Swapping side chains on a nanobody against a HicA family toxin

The target is a type II toxin-antitoxin system HicA family toxin from Acidimicrobiales: MSRRIPPATRRDLIKFLSARGWAGPMSGGNHEYMVKGTHRQVIPSDSEIAGPFLLRLLKQAGYTRDDWLNR

The binder begins as this nanobody: QVQLQESGGGLVQAGGSLRLSCAASGSTISGYDVDWDRQAPGKQRELVATISSKGKTNYADSVKGRFTISRDNAKNTVYLQMNSLKPEDTAVYYCNAFDIRGGLILDQYWGQGTQVTVSS

A model of the two together, with the target as the first chain:
């Protein structure tokens, strides 16, 4: 049975990415981003991120459910 | 598919100016956000300037007041005007176009880069 990702804050996402070498967040016109090499990751403006959407963001950044849950 | 080609780099004396172009082909980038990044030898790639699809701009602190990003959607091209150049601006400059829907990046394209060298 796969573990569900609970809701998290944008601050939690920023901390997760920062610990893994991402810089930012940076203002990029209409959005805030974190960057690592050629990769960009949009950081949601809402303070809370629903679990299903957080998983989509993590996958886009190249991370798995387990990377997050075991952080 | 979008292909990006940077041009306008070169050798310039400190205090001089250059205008970089990022010309897109294959599809229009009018709906895309576009960034200029740079990478100096032995350093990490850094964000220099951004322009949104609606024309809103942002700049790294190190270039504010000296660099101006603009877009000409009719020519499918984004520009970086670089004034008052310093040796610290020496780098390969890359453009990056990306489309964001619903908080996710859908498409992202990079150019191959253009070298800017500023001599003291």
């Amino acid at each position: 049975m796969s573990r569900r990702i609970p809701p998290a804050t944008r601050r939690d996402l920023i901390k997760f990415l920062s610990a893994r070498g991402w810089a930012g967040p940076m203002s990029g016109g209409n959005h805030e981003y974190m960057v690592k090499g050629t990769h960009r990751q949009v950081i949601p403006s809402d303070s809370e991120i629903a679990g299903p959407f957080l998983l989509r963001l993590l996958k886009q950044a190249g991370y798995t459910r387990d990377d997050w849950l075991n952080r | 598919q979008v292909q990006l080609q940077e041009s306008g780099g070169g050798l310039v004396q400190a205090g001089g100016s250059l205008r970089l172009s990022c010309a897109a082909s294959g599809s229009t980038i009018s709906g895309y956000d576009v960034d200029w990044d740079r990478q100096a030898p032995g350093k990490q790639r850094e964000l220099v300037a951004t322009i949104s699809s609606k024309g809103k701009t942002n700049y790294a602190d190190s270039v504010k007041g000296r660099f101006t990003i603009s877009r000409d959607n009719a020519k499918n091209t984004v520009y970086l005007q670089m004034n008052s150049l310093k040796p610290e601006d020496t780098a390969v400059y890359y453009c990056n176009a990306f489309d964001i829907r619903g908080g996710l990046i859908l498409d992202q394209y990079w150019g191959q880069g253009t070298q800017v060298t500023v001599s003291s």

The site on the target takes in strand residues Y33, V35 and H39 to V42, helical residues F53, R56, L57 and Q60, and loop residues including M26, S27, N30, H31 and T38. The nanobody meets it with framework residues and its three binding loops, CDR1, CDR2 and CDR3. Numbering is sequential along each chain and follows no antibody scheme. Every structure and binding effect described here is a computed prediction, not a measurement. Each variant is made from the running best and compared with it.

What happens when the binder takes N58L in CDR2 and L104N in CDR3? Predicted binding is weaker, and both swaps are dropped. Binder L104 normally rests against target F53, R56, L57 and Q60, whereas binder N58 only grazes target S27 to G29. The variant cannot be placed reliably, so its contacts are unknown. Polar asparagine may be a poor substitute for leucine on that partly hydrophobic helix, though either swap could be responsible.

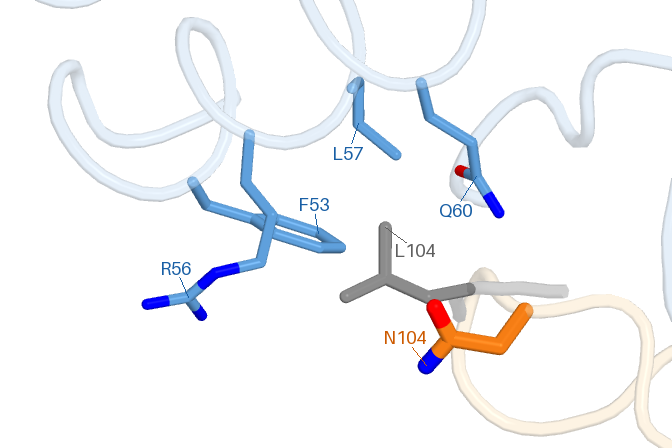
L104N is shown beside target F53, R56, L57 and Q60, with the old side chain gray, the new one orange and the target's residues blue. The close-ups each come from a single predicted structure, whose polar contacts are dashed; the description keeps to bonds found in a majority of the models.

How does the binder fare with I29L in CDR1, N58F in CDR2 and D99T in CDR3? Predicted binding is about the same, so the starting design stays. The new phenylalanine lies against target S27 and G28, which asparagine only brushes, but the closer contact brings no evident gain. Binder positions 29 and 99 have no lasting contact before or after.

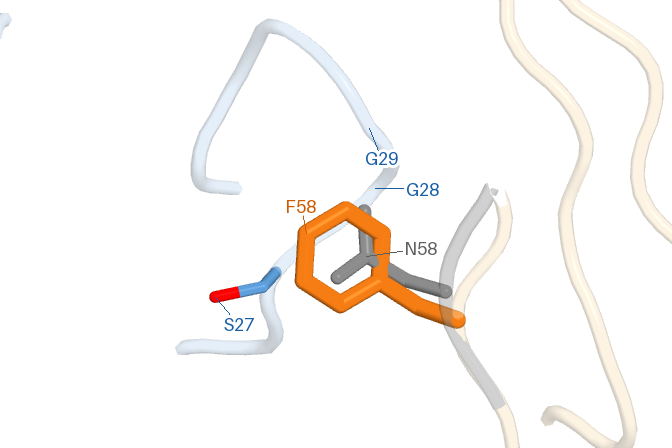
N58F is shown with target S27, G28 and G29.

What about N58S alone? It leaves predicted binding essentially unchanged and is not kept. The small, polar serine turns a glancing contact into a hydrogen bond with the backbone of target S27. A new hydrogen bond need not help, perhaps because both partners could otherwise bond to water.

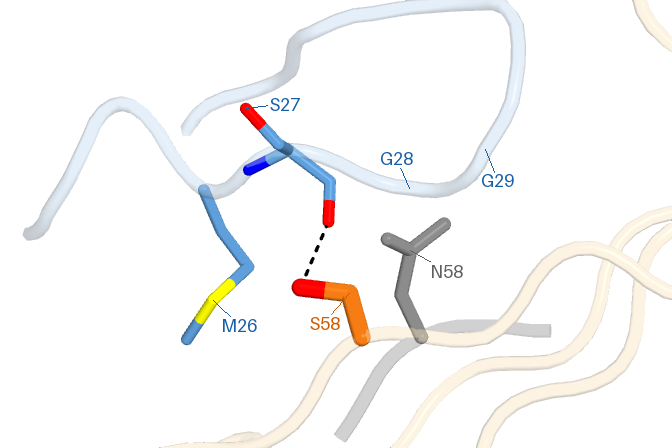
N58S appears beside the target loop from M26 to G29.

What comes of T28S in CDR1 with R101S and L106E in CDR3? Predicted binding holds level, and none is carried forward. These binder positions make no steady contact with the target in either form, which may be why CDR3 can lose a positive charge and gain a negative one with little net effect.

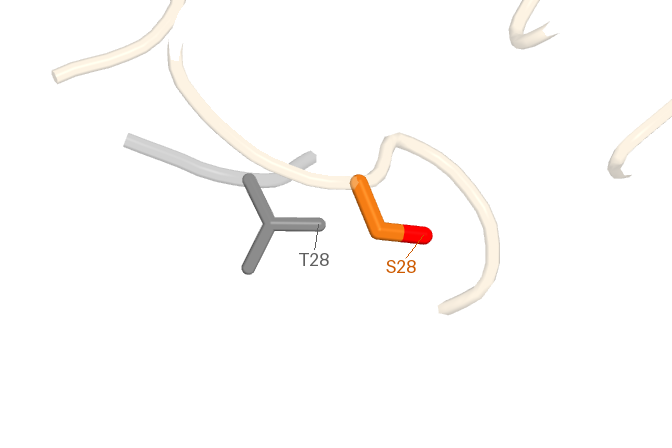
T28S is shown with no target residue close enough to draw.

How do F98G, G103Y and I105M, all in CDR3, work together? They make predicted binding weaker and are set aside. In the running best, binder F98 leans on target Y33, and binder G103 skims target V42, F53 and L57. Binder I105 sits against target R40 and V42, with a backbone hydrogen bond to target Q60. No dependable pose emerges for the variant. Tyrosine in place of glycine could crowd or reshape the loop, but the three effects cannot be separated.

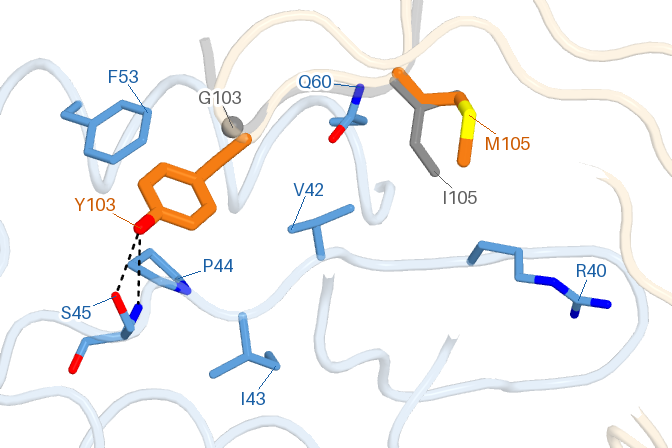
G103Y and I105M are shown among target residues including R40, V42, F53 and Q60.

What does F98A do by itself? Predicted binding hardly moves, and phenylalanine stays. The short alanine loses the ring's contact with target Y33. Binder L104 also lets go of target Q60, and binder Q108 loses its hydrogen bond to the backbone of target T38. These contacts appear dispensable in this design.

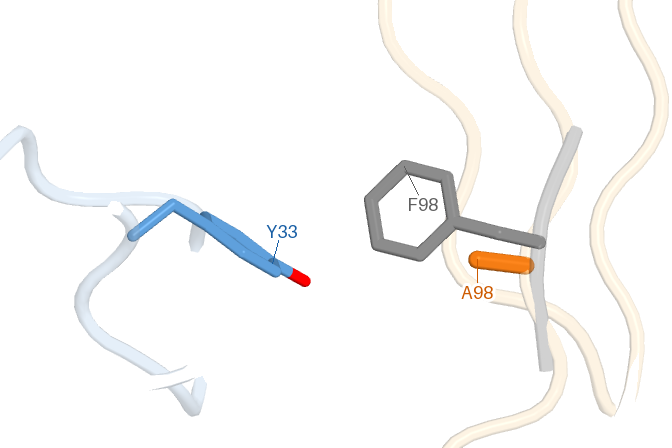
F98A is shown next to target Y33.

What follows from D33H in CDR1 and K54N in CDR2? Predicted binding is stronger, and this variant becomes the running best. Histidine hydrogen-bonds to target H31, as the aspartate it replaces does. Binder N54 adds a hydrogen bond to target N30, where lysine has no steady partner. Two largely uncharged polar side chains may suit this target loop better than the charged originals, but the credit belongs to the pair.

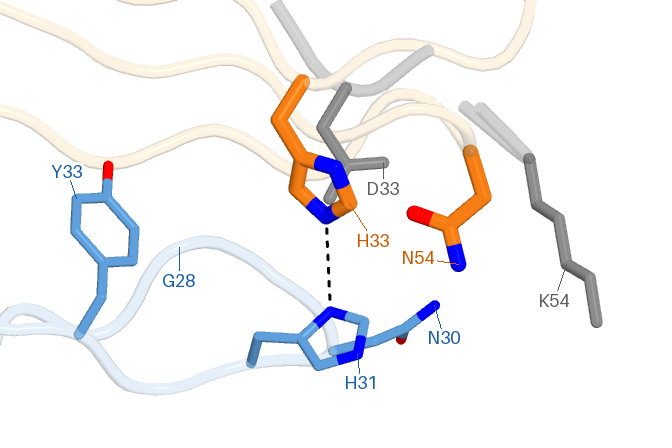
D33H and K54N are shown with target G28, N30, H31 and Y33.

Where does S53N in CDR2 take the design? Predicted binding stays much the same, so the running best is unchanged. Neither serine nor asparagine holds a contact with the target. The hydrogen bond between binder H33 and target H31 disappears at no apparent cost, suggesting that it contributes little.

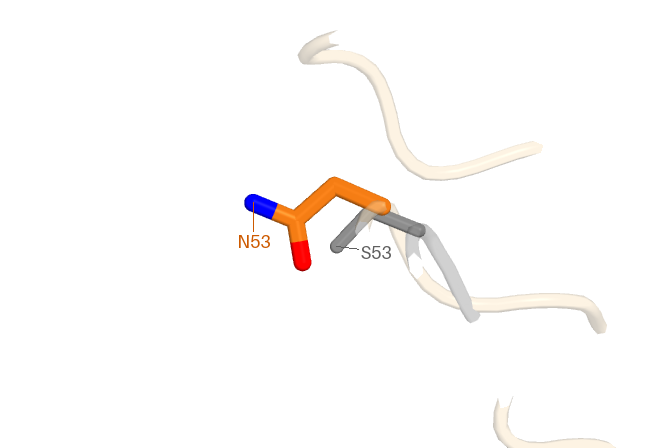
S53N appears without any target residue in drawing range.

How does L104H in CDR3 turn out? Predicted binding is weaker, so leucine remains. In the running best it nestles against target F53, L57 and Q60, while histidine merely grazes target V42. Hydrogen bonds from binder I105 to target Q60 and from binder H33 to target H31 are lost, as is the contact of binder K56 with target G29. New contacts with target G28 and V35 do not make up the difference. The likely lesson is that the helical patch prefers a nonpolar side chain to a polar ring.

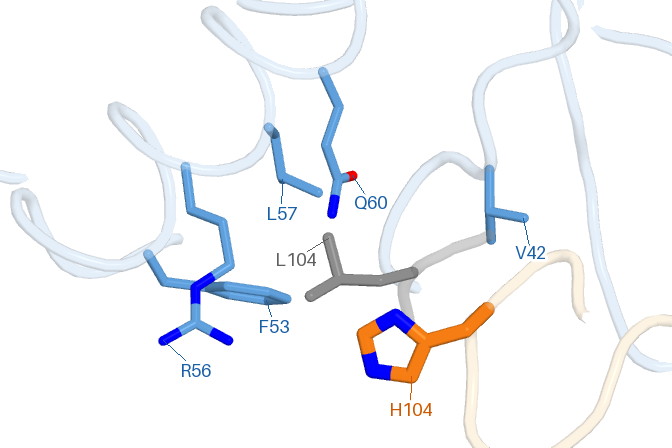
L104H is shown with target V42, F53, R56, L57 and Q60.

What if S53N comes with D99P and R101L in CDR3? There is no clear change in predicted binding, and the variant is not adopted. None of the three positions engages the target before or after. Elsewhere, binder F98 gains contact with target R40, binder L104 slips off target L57, and binder H33 loses its bond to target H31.

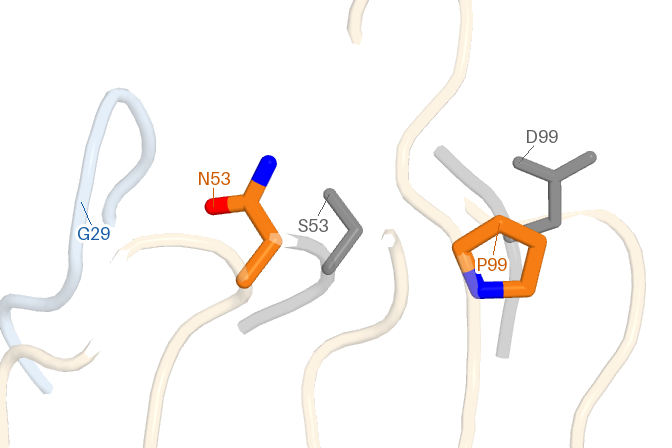
S53N and D99P are shown with target G29.

What is the effect of D35Y in CDR1? Predicted binding is far weaker, and the swap is discarded. Binder D35 forms a salt bridge with target R40 and a hydrogen bond with target Y33. Tyrosine is much larger and has no negative charge to pair with arginine. Giving up those interactions without compensation is a plausible cause, though the variant has no trustworthy pose to confirm it.

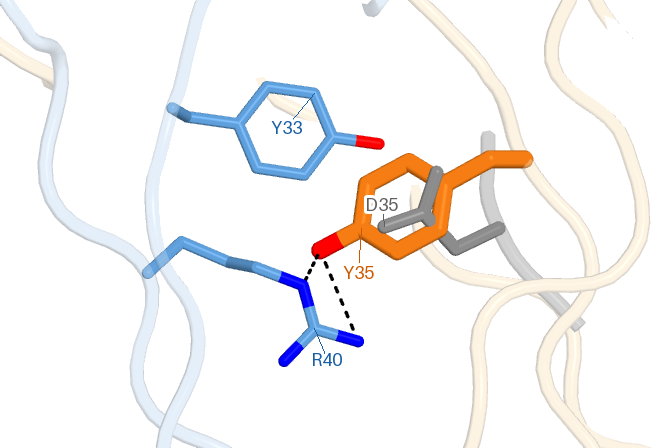
D35Y is shown beside target Y33 and R40.

How does T28S in CDR1 behave on its own? Predicted binding is about level, and threonine stays. Neither of these similar hydroxyl-bearing side chains keeps in touch with the target. Once again, binder H33 loses its hydrogen bond to target H31 with no evident penalty.

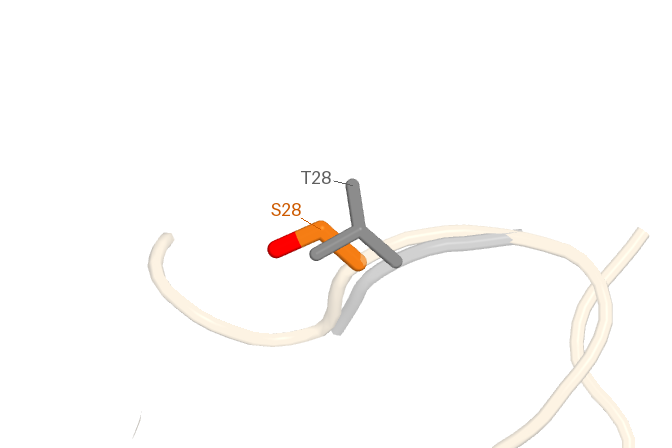
T28S is pictured with no target residue near enough to include.

What do S53N and R101L give when joined by L106G in CDR3? The result is stronger predicted binding, and all three enter the running best. None has a steady target contact in its old or new form, but binder F98 now reaches target R40, and binder I105 presses against target Q60. Glycine permits backbone shapes that leucine does not, so CDR3 may settle differently. That is an inference, and this variant alone cannot assign the gain to one swap.

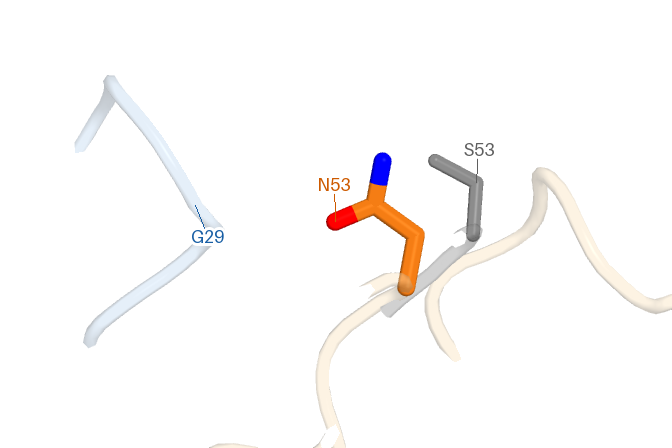
S53N is shown with target G29.

What happens with D35F in CDR1 and G103P in CDR3? Predicted binding becomes far weaker, and neither is kept. Phenylalanine cannot reproduce the aspartate's salt bridge to target R40 or its hydrogen bond to target Y33. Proline constrains the backbone where glycine passes lightly over target V42, F53 and L57. Either could do harm, and the modelled pose is too uncertain to tell them apart.

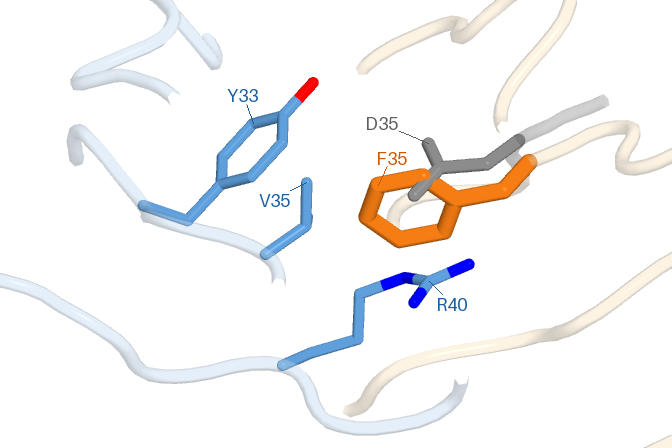
D35F appears with target Y33, V35 and R40.

How does the design respond to K56R in CDR2 with G103L and L104F in CDR3? Its predicted binding is much weaker, so the running best stands. Arginine, like lysine, only brushes target S27 and G29. Binder L103 settles against target V42, P44 and F53, and binder F104 meets the same helical residues as leucine. Binder I105 trades packing against target Q60 for Q41, while binder N96 gains a hydrogen bond to target R40. These contacts do not explain so large a loss, though two enlarged neighbors might strain the loop.

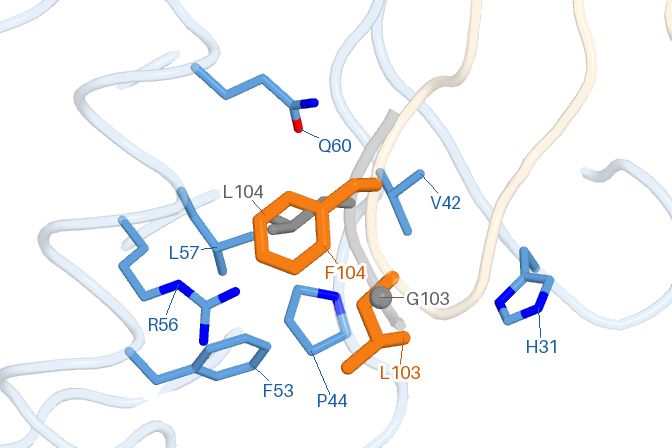
L104F and G103L are shown among target residues including V42, P44, F53, R56, L57 and Q60.

What about H33Q and D35W in CDR1 together with S52L in CDR2? Predicted binding comes out about the same, and the swaps are not retained. Tryptophan gives up the aspartate's salt bridge and hydrogen bond but spreads across target Y33, V35 and R40. Binder Q33 hydrogen-bonds to target Y33, where histidine by now only grazes target G28, and binder position 52 shifts from target G28 to G29.

Binder N96 also bonds to target R40, binder I100 moves from target V42 to Y33, and binder Q108 loses its bond to target T38. The broad ring and the replacement hydrogen bonds may together compensate for the aspartate, so its salt bridge is not needed in every setting.

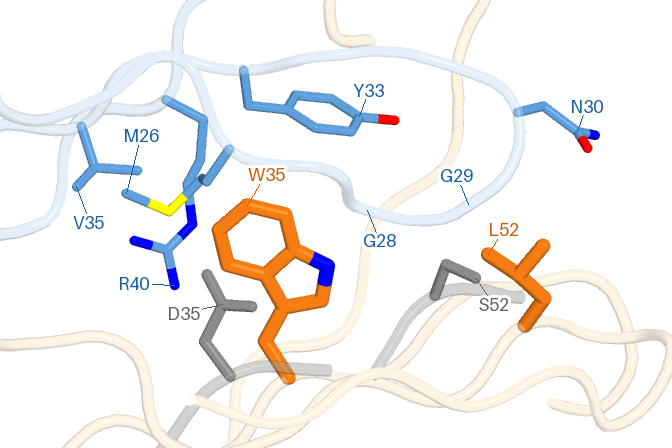
D35W and S52L are shown with target residues including G28, G29, Y33, V35 and R40.

What does D99P in CDR3 do alone? Predicted binding is stronger, and the swap joins the running best. Neither aspartate nor proline holds a target contact, and the only change elsewhere is that binder I100 leaves target H31, so contacts do not account for the gain. Proline may steady a useful loop shape, but context appears to matter. The earlier variant with S53N, D99P and R101L shows no gain and differs from this one only in lacking L106G, which points to a contribution from that glycine.

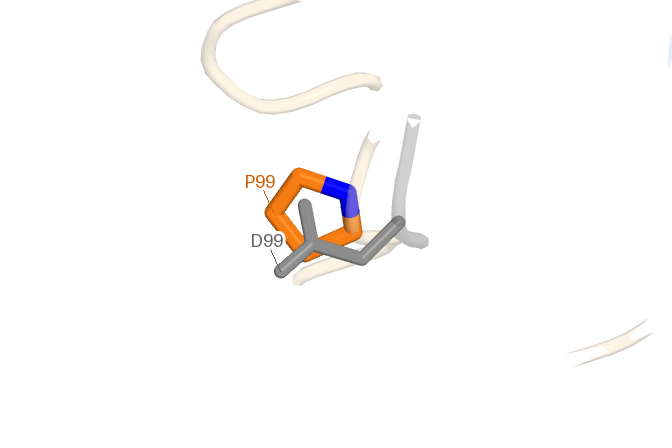
D99P is shown with no target residue close enough to appear.

The overall best carries D33H, S53N, K54N, D99P, R101L and L106G. Its predicted binding is far stronger than that of the starting design, and its interface is modelled with moderate confidence. Its sequence is: QVQLQESGGGLVQAGGSLRLSCAASGSTISGYHVDWDRQAPGKQRELVATISNNGKTNYADSVKGRFTISRDNAKNTVYLQMNSLKPEDTAVYYCNAFPILGGLIGDQYWGQGTQVTVSS

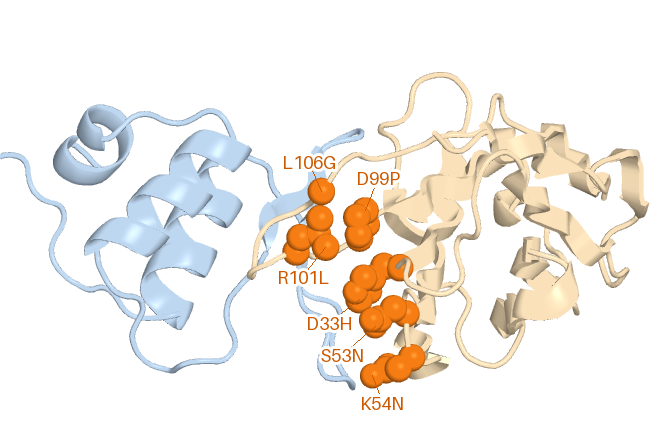
The whole final complex is shown with the target pale blue, the binder pale orange and the side chains that differ from the start as orange spheres.

The predictions favor a binder that surrounds target R40 and covers the helical patch. Acidic binder D35 and D37 form salt bridges with that arginine, while binder F98, I105 and W110 pack around it, although the F98 ring appears dispensable in the starting design. Leucine is the favored choice among those tried at binder 104, facing target F53, R56, L57 and Q60, with nonpolar binder I105 beside it on target V42 and Q60. Binder L47, T50 and N58 cover target M26. Several of these positions, including binder D37 and W110, are never varied, so their roles rest on modelled contacts alone.

The predictions also favor histidine at binder 33 paired with asparagine at 54, and proline at binder 99 with glycine at 106, in the company of N53 and L101. They argue against polar side chains at binder 104, and against an aromatic ring at binder 35 unless other contacts compensate. Binder G103 is best left as glycine, since every variant that replaces it has weaker predicted binding, though always alongside other swaps.